Interviewer: The target is a DUF3876 domain-containing protein from Saprospirales: MKTKWSLAFLTVLVLTLTACHDYFDYDDLAFVGAWESNKYYVEVYEDGYGYYQKRHRPGVECEVRIKKRKIVFDWPGGRKAFCIDAPPSIEINTGEVFMILDGRKFYRL

The starting nanobody, numbered sequentially along its chain, is: QLQLVESGGGLVQAGGSMRLSCAASRNVFFYTMGWHRQAPGKQRELVAKIFDGSTDYADSVKGRFTISRDNTKNTVYLQMNSLKVEDTAVYYCAAEHPRGRVETWGQGTQVTVSS

Designer: All structures and binding effects here are computed, not measured, and may be mistaken.

Interviewer: In the first trial, H97F goes into the binder's CDR3. Is the complex more or less stable?

Designer: Less stable, by prediction. H97 hydrogen-bonds to the target's E36 and rests against its Y41 and L109. Phenylalanine keeps a ring but cannot make that bond, a possible cause, though the variant has no reliable pose. The starting design remains the template, our best so far.

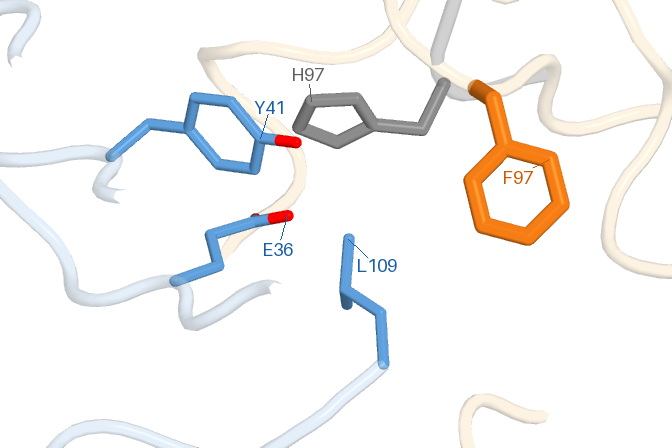
H97F overlaid on the template's pose near E36, Y41 and L109, with the old side chain gray, the new one orange and target residues blue. Here and below, any dashes link polar atoms that lie close in one sampled model; some don't hold up in repeat predictions, and the text doesn't count them.

Interviewer: True or false: R99E, also in CDR3, strengthens binding.

Designer: False; predicted binding gets far weaker. R99 forms a salt bridge with the target's E43, hydrogen-bonds to its Y45 and lies against its Y41 and Y51. The variant cannot be placed with confidence, but glutamate would presumably repel E43.

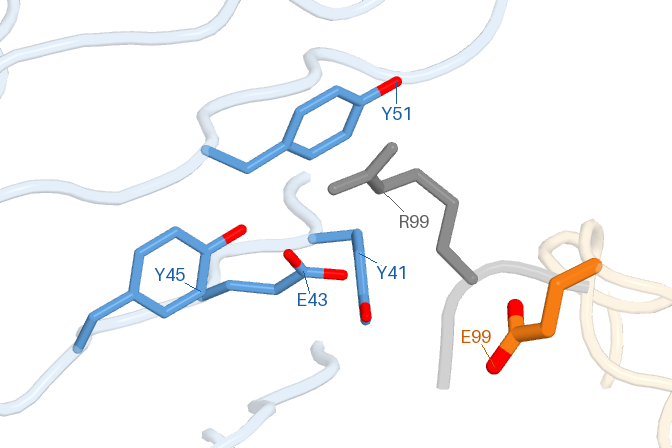
R99E overlaid on the template's pose, with target residues Y41, E43, Y45 and Y51.

Interviewer: Does N27D, in CDR1, leave binding unchanged?

Designer: No, predicted binding goes up. Aspartate keeps asparagine's contact with the target's N38 and adds a salt bridge to its R55. That apparently outweighs losing the contacts of binder F30 with target K54 and binder D52 with target H56. This becomes the template.

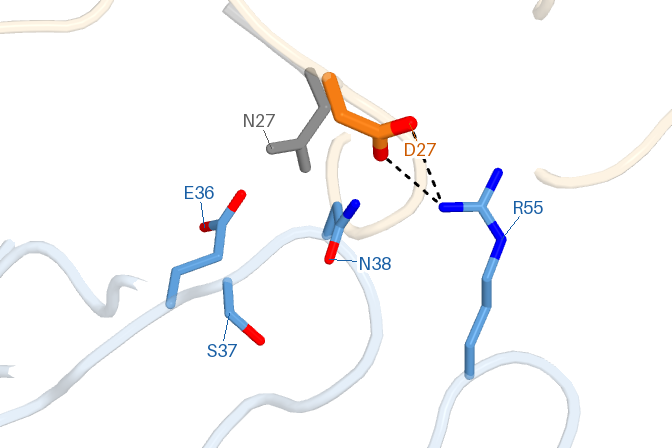
N27D, with target residues E36, S37, N38 and R55.

Interviewer: With R26K in CDR1, would the complex be more or less stable?

Designer: Far less stable in the model. Lysine keeps the salt bridge to the target's E96 but loses arginine's packing against its Y107. Binder residues D27 and Y31 also lose packing contacts. Charge alone seems insufficient; arginine's flat guanidinium group may suit the aromatic ring.

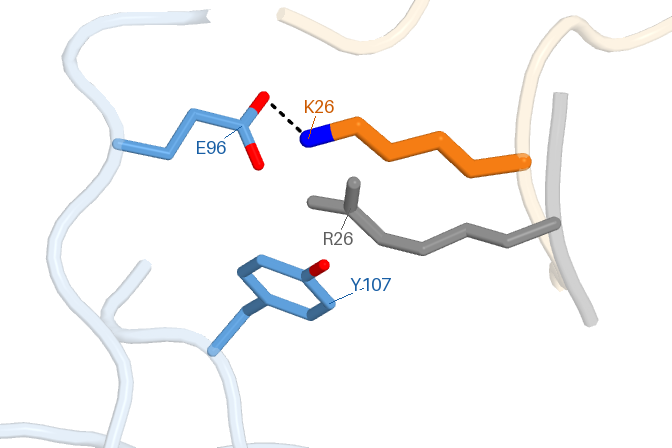
R26K, with target residues E96 and Y107.

Interviewer: True or false: H97T strengthens binding.

Designer: False; expected binding is much weaker, and no dependable pose emerges. Threonine can hydrogen-bond, but is probably too short to reach the target's E36 while covering its Y41 and L109 as histidine does.

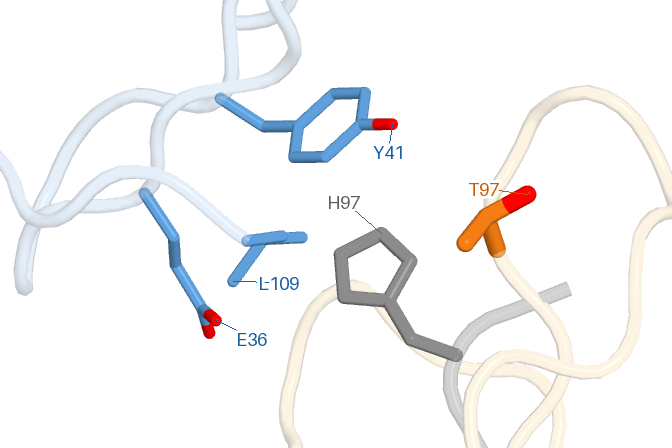
H97T, with target residues E36, Y41 and L109.

Interviewer: Does R99Y leave binding unchanged?

Designer: No, computed binding drops sharply. Tyrosine might pack among the target's Y41 and Y51, but cannot replace the salt bridge to its E43. That explanation is an inference, since the variant's pose is uncertain.

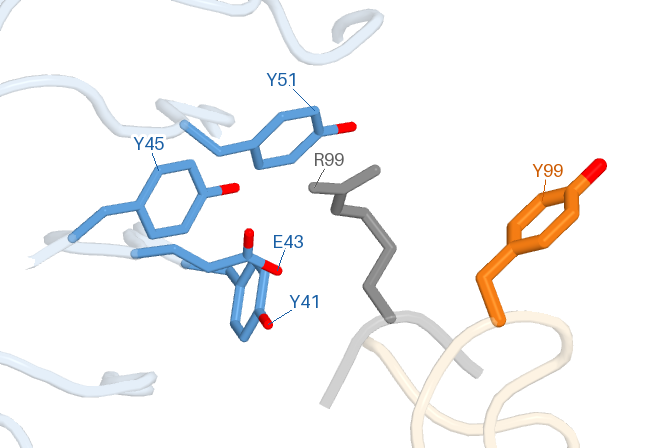
R99Y overlaid on the template's pose, with target residues Y41, E43, Y45 and Y51.

Interviewer: If F30I goes into CDR1, is the complex more or less stable?

Designer: Much less stable, the prediction says. F30 nestles among the target's E36, K39, Y40, Y41, Q53 and R55. The smaller, branched isoleucine probably cannot fill that space as a flat ring does, although there is no trustworthy structure to check.

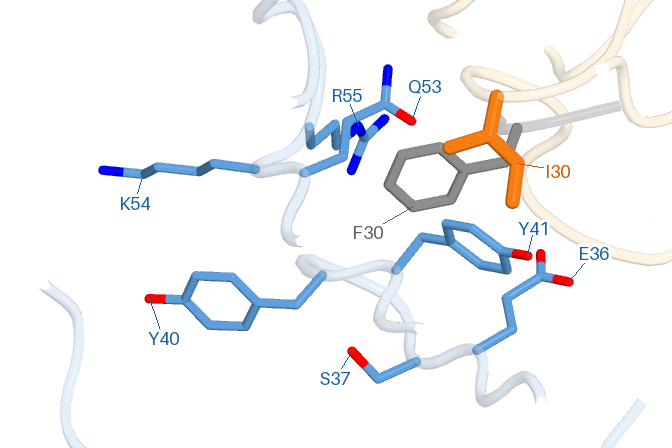
F30I, with target residues including E36, Y40, Y41, Q53 and R55.

Interviewer: True or false: R99P strengthens binding.

Designer: False; modelled binding gets weaker. Proline loses the salt bridge and only grazes the target's Y41 and E43. The binder shifts: its F51 and D52 gain contacts around target Y51 and Q53, while its Q1 and R26 let go of target E96. The new contacts may explain why this costs less than glutamate or tyrosine.

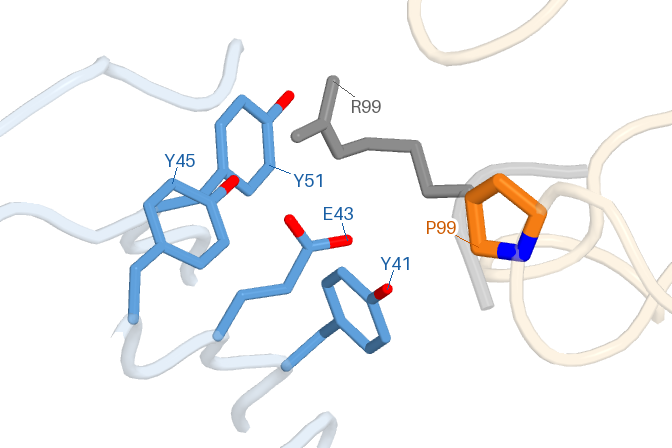
R99P, with target residues Y41, E43, Y45 and Y51.

Interviewer: Does D27H leave binding unchanged?

Designer: No, predicted binding falls steeply. D27 touches the target's N38 and pairs with its R55. Histidine is bulkier and lacks the negative charge, so it likely loses that pairing, though its placement is unresolved.

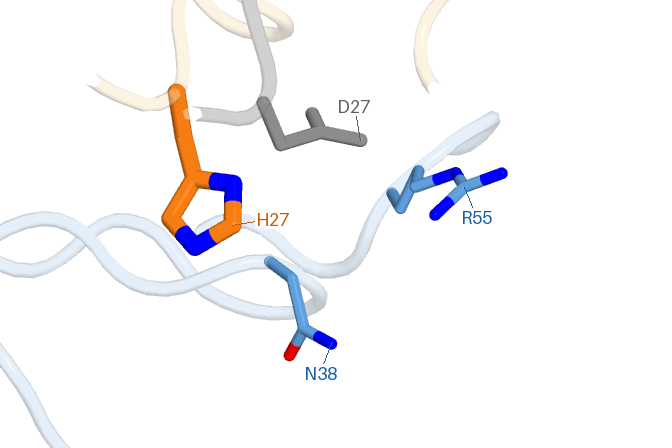
D27H, with target residues N38 and R55.

Interviewer: Would F29Y, in CDR1, make the complex more or less stable?

Designer: More stable, as computed. The ring still lies against the target's R55 and H56, and tyrosine adds a hydrogen bond to the H56 backbone. Gaining a polar bond without sacrificing packing plausibly explains it. The replacement joins the template.

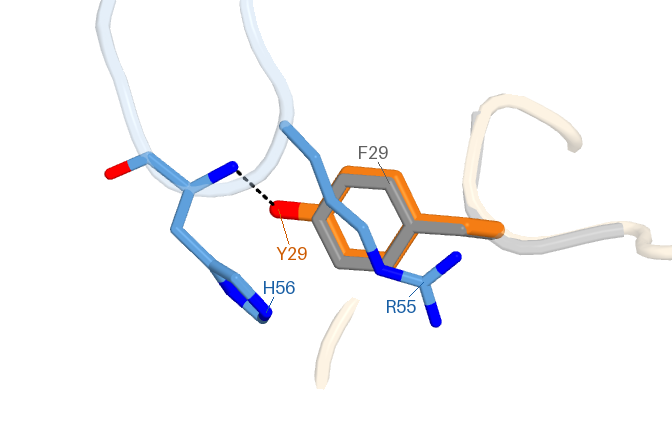
F29Y, with target residues R55 and H56.

Interviewer: True or false: G100A, in CDR3, strengthens binding.

Designer: True, predicted binding improves. Glycine's backbone hydrogen bond to the target's Y41 gives way to alanine's contact with its L109. The methyl group may help by burying nonpolar surface or by steadying the loop. The template takes this replacement too.

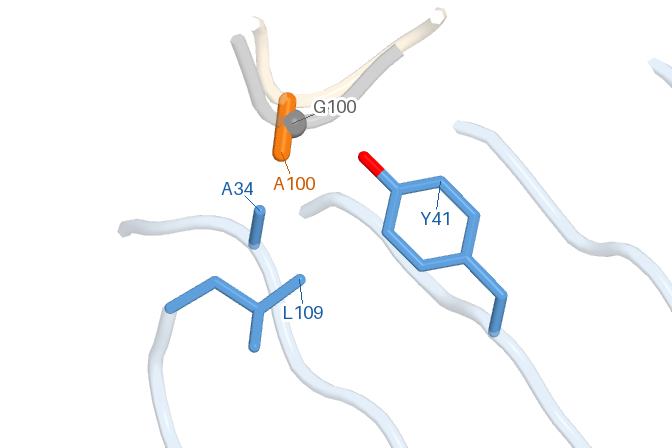
G100A, with target residues A34, Y41 and L109.

Interviewer: Does D27N, restoring asparagine, leave binding unchanged?

Designer: No, modelled binding goes down a long way. Contact with the target's N38 survives, but the salt bridge to its R55 disappears, and binder A100 leaves target L109. Contacts gained by the binder's F30, D52 and R99 apparently cannot compensate. The two side chains are so alike in shape that charge is the likely cause.

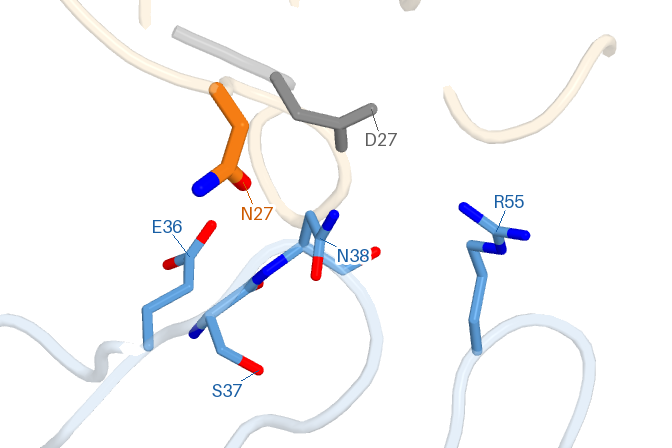
D27N, with target residues E36, S37, N38 and R55.

Interviewer: With P98I in CDR3, is the complex more or less stable?

Designer: More stable by prediction, and it becomes the template. Proline has no consistent target contact, and isoleucine merely brushes the target's Q53. Binder R99 gains packing against target E43, while binder A100 loses target L109. These contacts do not clearly explain the gain.

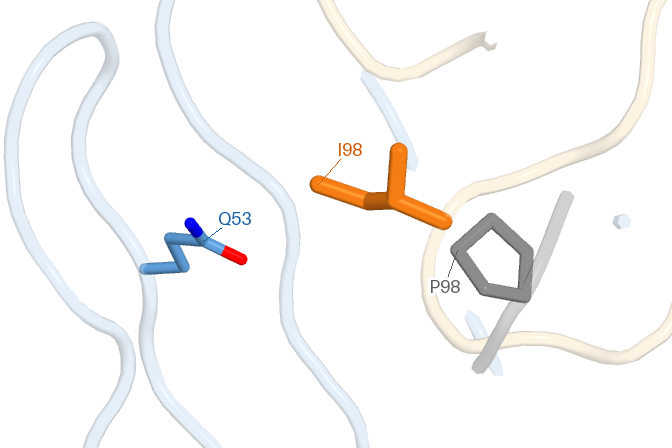
P98I, with target residue Q53.

Interviewer: True or false: D27N strengthens binding in this new template.

Designer: False; predicted binding gets weaker, though less severely than before. The bridge to the target's R55 goes again, and binder Y29 loses its hold on target H56. The binder's Y29, F30 and D52 pick up other contacts, seemingly not enough. D27 stays.

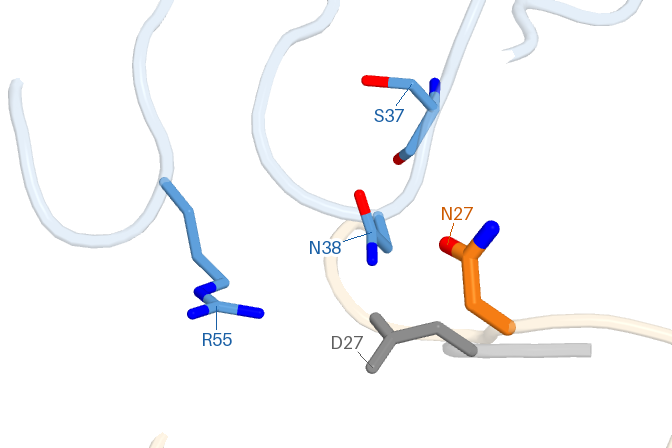
D27N, with target residues S37, N38 and R55.

Interviewer: Does R26L leave binding unchanged?

Designer: No, expected binding drops greatly. Arginine engages the target's E96 and Y107, whereas leucine makes no lasting contact. A shorter, purely hydrophobic side chain appears to serve neither partner.

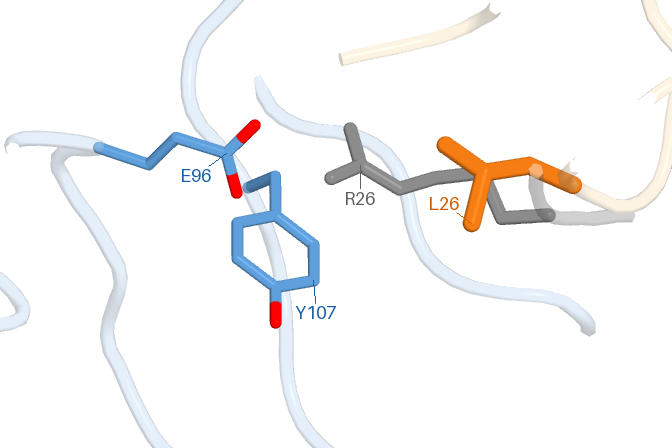
R26L, with target residues E96 and Y107.

Interviewer: Would R26E make the complex more or less stable?

Designer: Far less stable in the prediction. The salt bridge gives way to a negative charge beside the target's E96, which probably repels it. Binder D27 also loses target N38, and binder Y31 loses target E36.

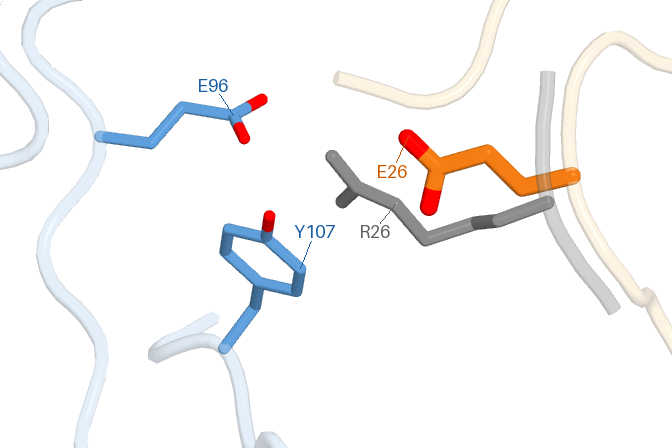
R26E, with target residues E96 and Y107.

Interviewer: Which design ranks best overall?

Designer: The template carrying N27D, F29Y, P98I and G100A. It is predicted to bind far better than the start, with a confidently modelled interface. Its sequence is: QLQLVESGGGLVQAGGSMRLSCAASRDVYFYTMGWHRQAPGKQRELVAKIFDGSTDYADSVKGRFTISRDNTKNTVYLQMNSLKVEDTAVYYCAAEHIRARVETWGQGTQVTVSS

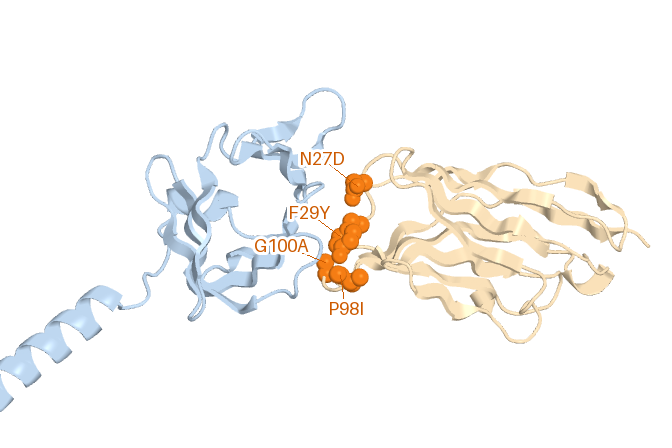
The whole final complex, with the target pale blue, the binder pale orange and side chains that differ from the start as orange spheres.

Interviewer: What does this target want from a binder?

Designer: The predictions favor matched charges: binder R26 against target E96, binder D27 against target R55, and binder R99 against target E43. Both arginines also lie against target tyrosines, and at position 26 even lysine falls well short.

They also favor rings on the binder: F30 in the patch around the target's Y40 and Y41, H97 hydrogen-bonding to its E36, and Y29 reaching its H56 backbone. Isoleucine at binder position 98 and alanine at 100 are preferred, for less certain reasons.

They argue against neutralizing or reversing those charges, trading F30 for a smaller branched side chain, or giving position 97 only a nonpolar ring or only a short polar group.